Mutating a minibinder against molybdopterin converting factor

The target was molybdopterin converting factor from an unclassified Flavihumibacter.

Target sequence: MNSEINIMVFGQLAELTGSTSVRVNLPEDTESLKKLLLQQFPVLVNYNFIIAVDKRTITENSNLYEGATIAILPPFSGG

Starting binder sequence: MSEEPGRLLTELDVEALIYQALIMFNDLAERRGASPEEAERIVRRKLRRFVGRVKITPRLRRRLLREAGRAIEEAKRQ

Predicted starting complex, target first:
């Protein structure tokens, strides 16, 4: 059974991906997720973005699992 | 385009800011040792300063602050 997950895409990143939601096969970890996103949307290499899992930023490579809430967002840039 | 001063924030931007506020709250409460009340106060202050520097409709500003507050209150109960 292949698991797909939904990645919420916020802010200007949604314009770059063309959607506020991206579906991918569940990768093993957040480094694998980054690779999938950059393969599918190469333009993201030019942008700094945050990965959040379960409403928390990751501080290191983290395992992903079914049911995880995953989002990518621009950095909070309020100055 | 996204770097233009004075760009009016959209519903999409507000949703991102609500999520970022929640993330900031969690970081303060979990990694920096702030009490939930202190973490909420810090996040709300940062949000108010941010919305004072950007172009946002009163309706969206109200939505942002209300929904970010609601998200933080939910997180405090965990």
């Amino acid at each position: 059974m292949n698991s797909e997950i939904n990645i919420m895409v916020f802010g200007q990143l949604a314009e770059l991906t063309g959607s506020t939601s991206v579906r991918v096969n569940l990768p093993e970890d957040t480094e694998s997720l980054k690779k999938l996103l950059l393969q599918q949307f190469p333009v993201l290499v030019n942008y700094n973005f945050i990965i959040a899992v379960d409403k928390r930023t990751i501080t290191e490579n983290s395992n992903l699992y079914e049911g995880a809430t995953i989002a990518i967002l621009p950095p909070f840039s309020g100055g | 385009m996204s770097e233009e001063p004075g760009r009016l924030l959209t519903e999409l931007d507000v949703e991102a800011l609500i999520y970022q506020a929640l993330i900031m709250f969690n970081d303060l409460a979990e990694r920096r040792g702030a009490s939930p009340e202190e973490a909420e106060r810090i996040v709300r202050r940062k949000l108010r300063r941010f919305v004072g520097r950007v172009k946002i409709t009163p309706r969206l500003r109200r939505r942002l602050l209300r929904e970010a507050g609601r998200a933080i209150e939910e997180a405090k109960r965990q």

No experiment stood behind the structures or binding outcomes; all were predictions.

1. Mutating binder glutamine 20 to histidine, in helix 1, gave a large predicted gain. Histidine kept the hydrogen bond to the target's Pro74 backbone and the packing against Phe76, and also reached Ile50, Leu73 and Pro75. Its flat ring probably fitted this nonpolar patch better. Although binder Tyr19 lost contact with target Lys55, this mutant became the working design.

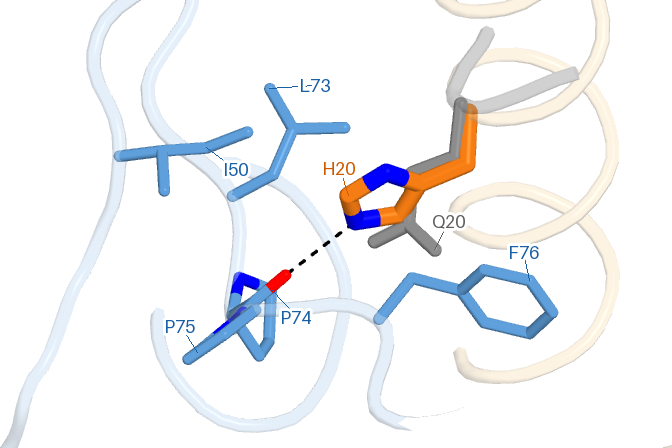
Glutamine 20 (gray) to histidine (orange), with target Ile50, Leu73, Pro74, Pro75 and Phe76 in blue. Here and below, any dashes link polar atoms that lie close in one sampled model; a bond that most other predictions lack is treated as absent in the text.

2. Serine 2 to asparagine, in the binder's N-terminal loop, left computed binding about level. A glancing contact with target Ser77 gave way to equally faint ones with Gln12 and Tyr47. Serine was retained.

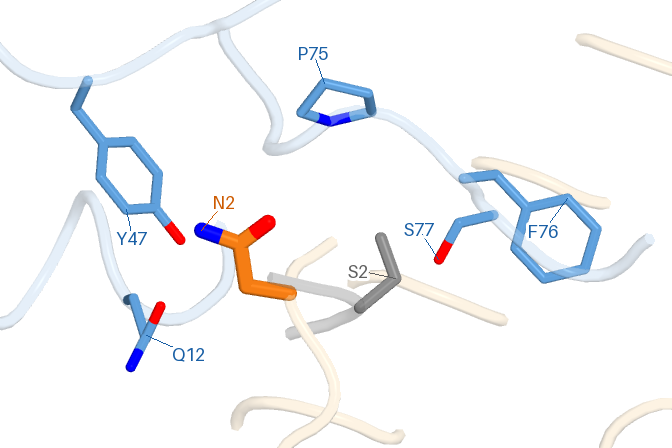
Serine 2 to asparagine, with target Gln12, Tyr47 and Ser77.

3. With asparagine 26 to phenylalanine, in helix 1, the mutant ranked far lower. The ring lay against target Lys55 and Arg56 but could not replace asparagine's hydrogen bond to the Lys55 backbone. Binder Asp27 also lost its bond to target Thr57, so packing apparently substituted poorly for polar contacts.

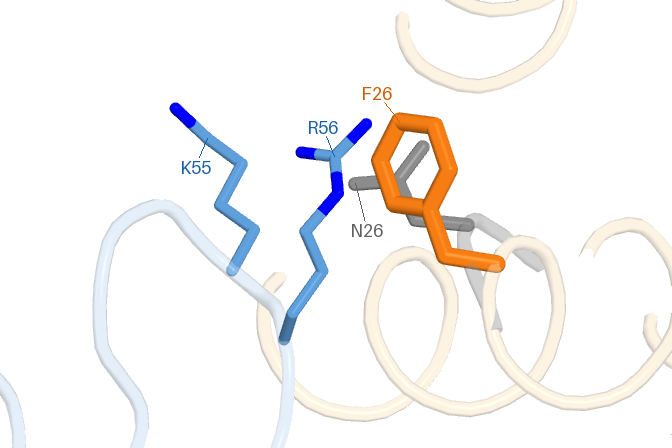
Asparagine 26 to phenylalanine, with target Lys55 and Arg56.

4. Combining glutamate 3 to arginine, isoleucine 23 to methionine, aspartate 27 to glycine and glutamate 30 to methionine sent computed binding sharply down. The mutant could not be placed reliably. Previously, binder Ile23 had contacted target Ala52, Arg56 and Leu73, while binder Asp27 and Glu30 had paired with target Thr57 and Arg56, respectively. No single mutation could be blamed.

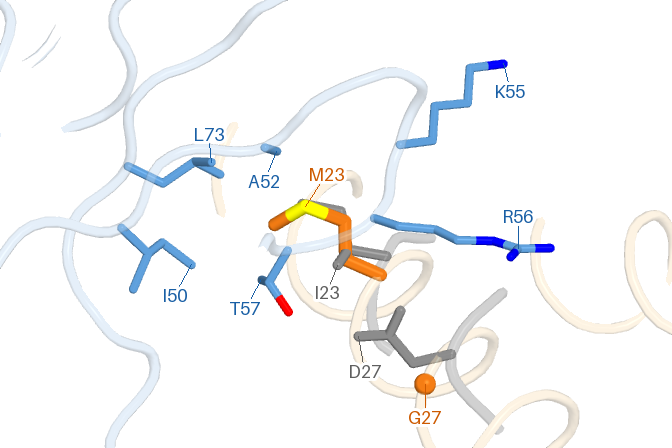
Isoleucine 23 to methionine and aspartate 27 to glycine, with target Ala52, Arg56, Thr57 and Leu73.

5. A mutant carrying glutamate 3 to alanine, glutamate 4 to phenylalanine, leucine 12 to glycine and phenylalanine 50 to leucine was predicted to bind worse. Binder Ala3 gained target Pro75, Phe4 found no stable partner, and Leu50 in helix 2 still met target Phe76. Binder Gly12 lost light contacts with target Glu15 and Thr20. The cause was unresolved.

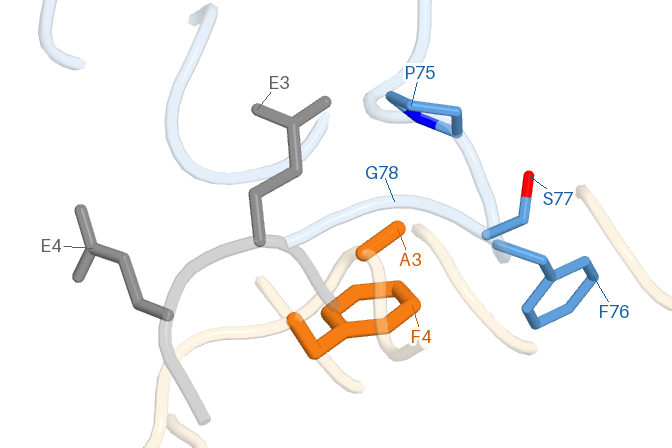
Glutamate 3 to alanine and glutamate 4 to phenylalanine, with the old binder overlaid on the new pose beside target Pro75 through Gly78.

6. Histidine 20 to isoleucine produced a large predicted loss, and no trustworthy binding arrangement emerged. Isoleucine's side chain could not hydrogen-bond to the target's Pro74 backbone as histidine and glutamine had, suggesting that hydrophobicity alone was insufficient here.

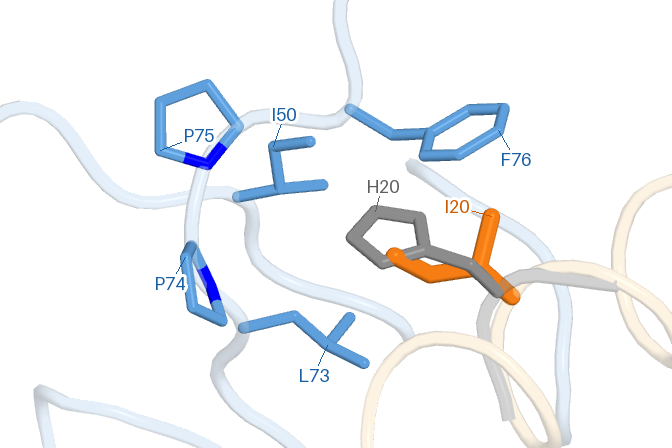
Histidine 20 to isoleucine, with target Ile50 and Leu73 through Phe76.

7. Predicted affinity was far lower after isoleucine 23 to tyrosine, in helix 1. The binder's placement became uncertain. Isoleucine had nestled against target Ala52, Arg56 and Leu73, a space perhaps too small for a long aromatic side chain.

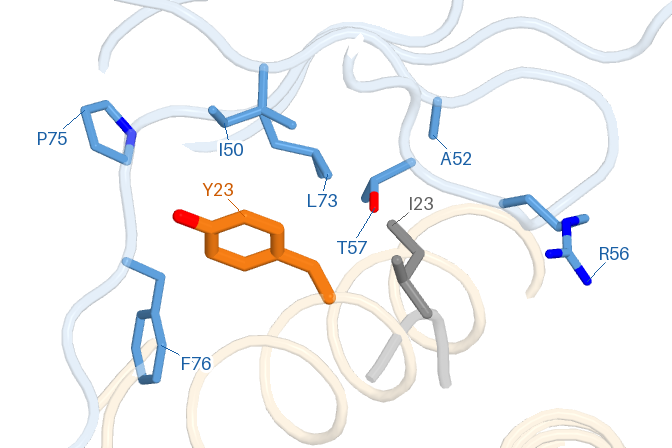
Isoleucine 23 to tyrosine, with target Ala52, Arg56 and Leu73.

8. Together, glutamate 3 to lysine, leucine 12 to phenylalanine, leucine 17 to valine and aspartate 27 to asparagine ranked far lower. Binder Phe12 rested on target Gly11 and Glu15, and binder Val17 retained target Phe76. Binder Lys3 had no lasting partner, and Asn27 lost the hydrogen bond to target Thr57. That bond may have mattered, but its effect was not isolated.

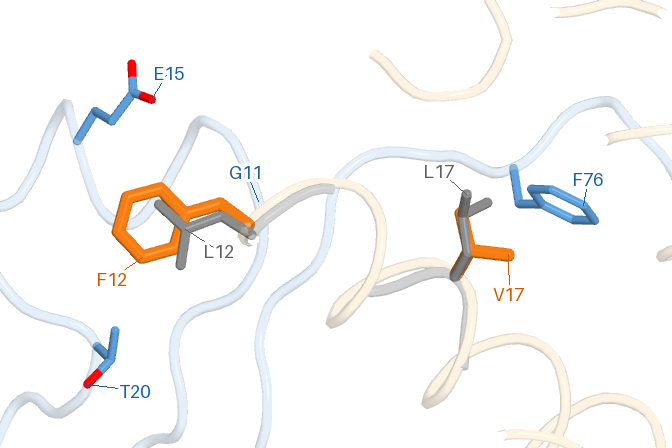
Leucine 12 to phenylalanine and leucine 17 to valine, with target Gly11, Glu15, Thr20 and Phe76.

9. Alanine 16 to isoleucine, in helix 1, drove computed binding far down and left no dependable model of the complex. Alanine's methyl group had sat against target Phe10, where a larger, branched side chain probably lacked room.

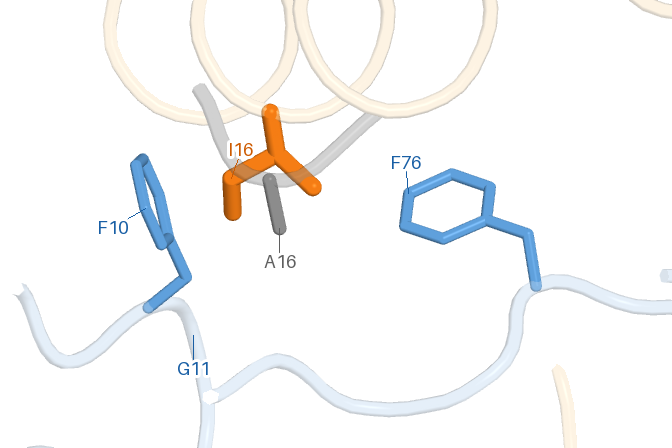
Alanine 16 to isoleucine, with target Phe10, Gly11 and Phe76.

10. On its own, leucine 12 to phenylalanine brought a predicted loss. This helix 1 residue had grazed target Gly11, Glu15 and Thr20, and the ring brushed only Gly11 and Glu15. The extra bulk bought no firm packing, while binder His20 lost contact with target Ile50.

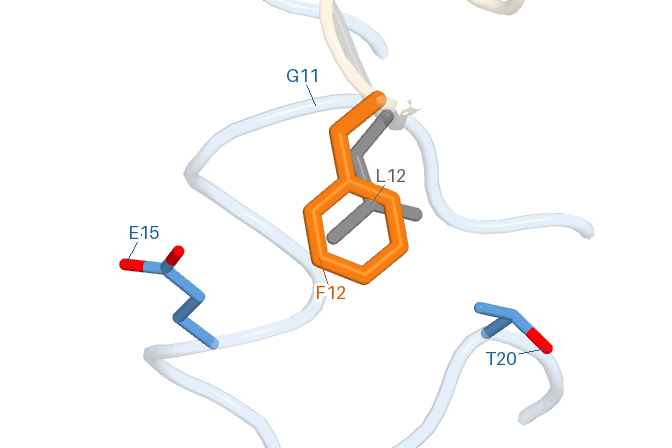
Leucine 12 to phenylalanine, with target Gly11, Glu15 and Thr20.

11. The asparagine 26 to tryptophan mutant was predicted to bind far worse. Tryptophan leaned on target Arg56 but gave up the Lys55 backbone bond. Binder Leu22, Ile23 and Asp27 lost their respective contacts with target Lys55, Ala52 and Thr57. As with phenylalanine, a bulky ring seemed to unsettle its neighbors.

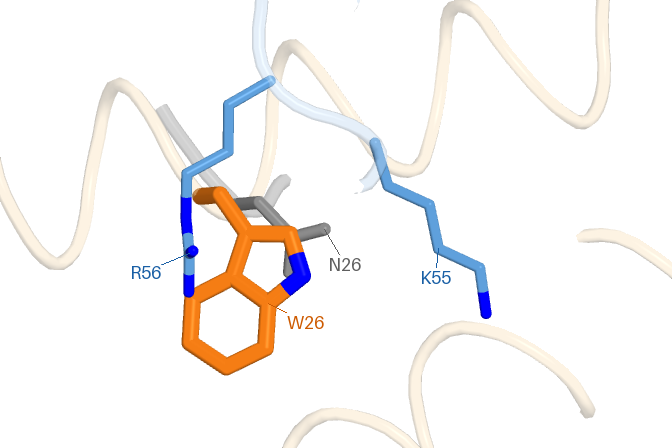
Asparagine 26 to tryptophan, with target Lys55 and Arg56.

12. Methionine 24 to phenylalanine, in helix 1, lowered predicted affinity. Methionine had lain against target Phe76, whereas the ring made no persistent contact, perhaps because it was too rigid. Binder Lys46 reached that target residue instead, but binder Ile23 and Asp27 lost target Leu73 and Thr57, respectively.

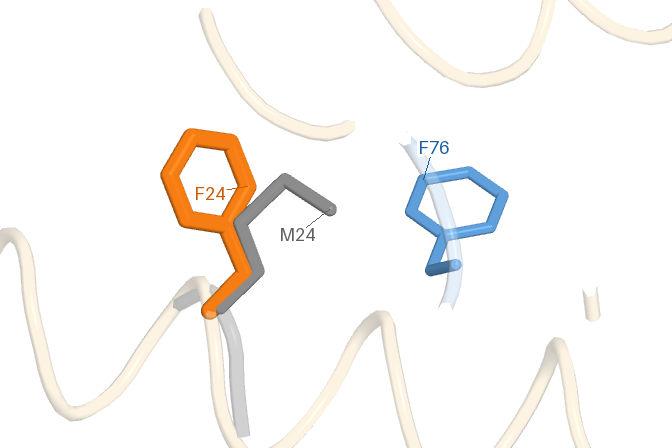
Methionine 24 to phenylalanine, with target Phe76.

13. Leucine 12 to glycine, histidine 20 to glutamine, glutamate 30 to aspartate and arginine 31 to leucine jointly caused a large predicted loss. Binder Gln20 bonded to the target backbone at Pro74 and Phe76 but lost Ile50 and Pro75. Binder Gly12 disengaged, Leu31 lost arginine's hydrogen bonds to target Thr57, and binder Asp30 kept the salt bridge to target Arg56. Reversing the first mutation probably contributed.

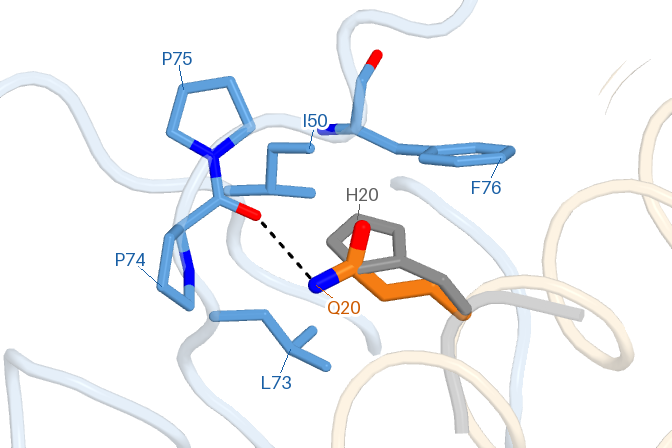
Histidine 20 to glutamine, with target Ile50 and Leu73 through Phe76.

14. With methionine 1 to valine, computed binding went up. Methionine had only skimmed target Pro74, Pro75 and Phe76, whereas valine's backbone hydrogen-bonded to the backbones of target Pro75 and Ser77. Its branched side chain may have favored an extended terminus. Binder Glu30 lost packing against target Arg56 but kept the salt bridge. This mutant became the working design.

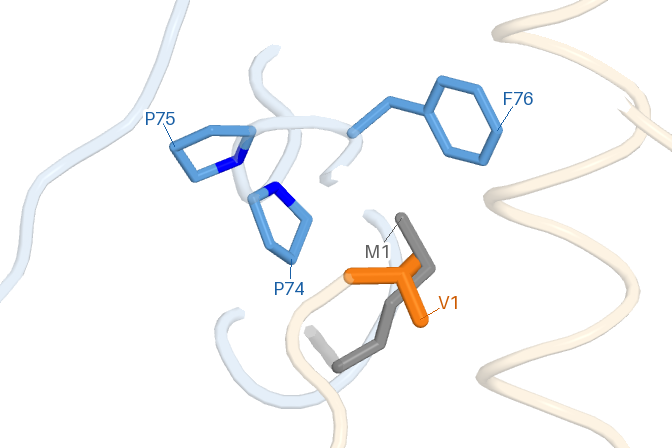
Methionine 1 to valine, with target Pro74, Pro75 and Phe76.

15. Isoleucine 18 to threonine, in helix 1, left the ranking essentially unchanged. Neither residue engaged the target consistently. Binder Val1 lost its bond to target Ser77 at no evident cost, and the mutation was not kept.

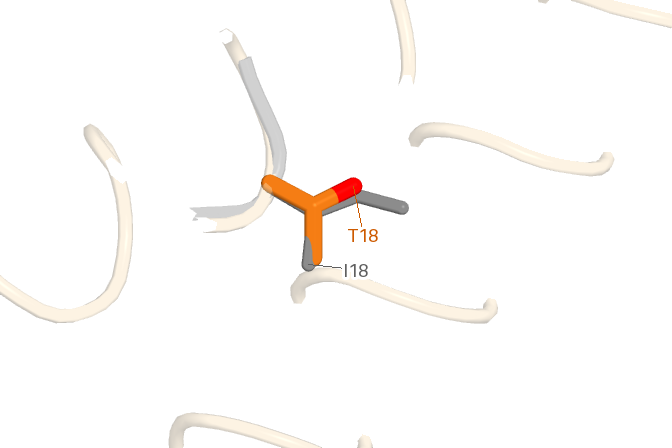
Isoleucine 18 to threonine, with no target residue near enough to draw.

16. A mutant combining glutamate 15 to aspartate, glutamate 30 to aspartate, arginine 31 to lysine and arginine 61 to lysine ranked higher and became the working design. In helix 1, Asp15 packed against target Phe10, which glutamate had only brushed. Binder Asp30 and Lys31 preserved the salt bridge to target Arg56 and the hydrogen bonds to target Thr57. Binder Lys61, in helix 3, stayed unengaged, and Val1 lost its bond to target Ser77. The closer packing may have helped, but no mutation could be credited alone.

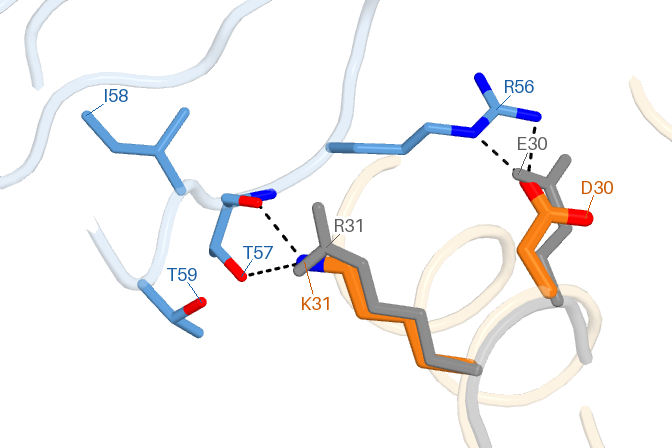
Arginine 31 to lysine and glutamate 30 to aspartate, with target Arg56 through Thr59.

Mutant 16 was the best overall, carrying Val1, Asp15, His20, Asp30, Lys31 and Lys61. It ranked far higher than the starting binder and had a confidently predicted interface.

Final binder sequence: VSEEPGRLLTELDVDALIYHALIMFNDLADKRGASPEEAERIVRRKLRRFVGRVKITPRLKRRLLREAGRAIEEAKRQ

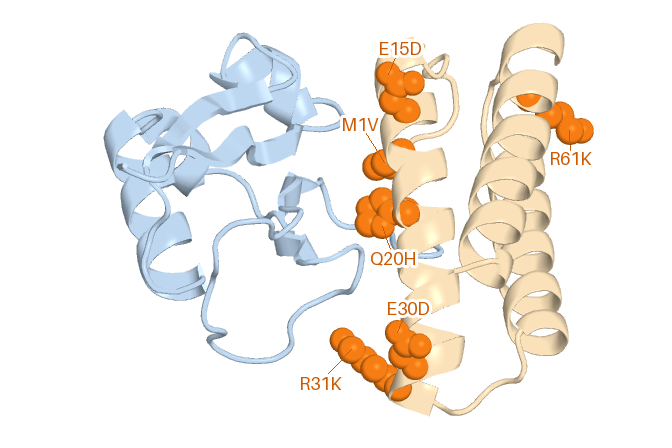
The final complex, with the target pale blue, the binder pale orange and the mutated side chains as orange spheres.

The predictions favored an interface carried by binder helix 1. Histidine was preferred at position 20, where it combined nonpolar packing with a hydrogen bond to the target's Pro74 backbone. Around it, the favored binder had a small Ala16, an aliphatic Ile23 and a flexible Met24. Binder Tyr19, never mutated, covered target Met8, Phe10, Ala71 and Leu73.

Farther along the helix, the predictions favored polar side chains: Asn26 for the target's Lys55 backbone, Asp27 and a basic residue 31 for target Thr57, and an acidic residue 30 for target Arg56, although positions 27, 30 and 31 were changed only in combinations. Valine at position 1 added backbone pairing with target Pro75. The predictions disfavored aromatic replacements at binder positions 12, 23, 24 and 26, and isoleucine at 16 or 20.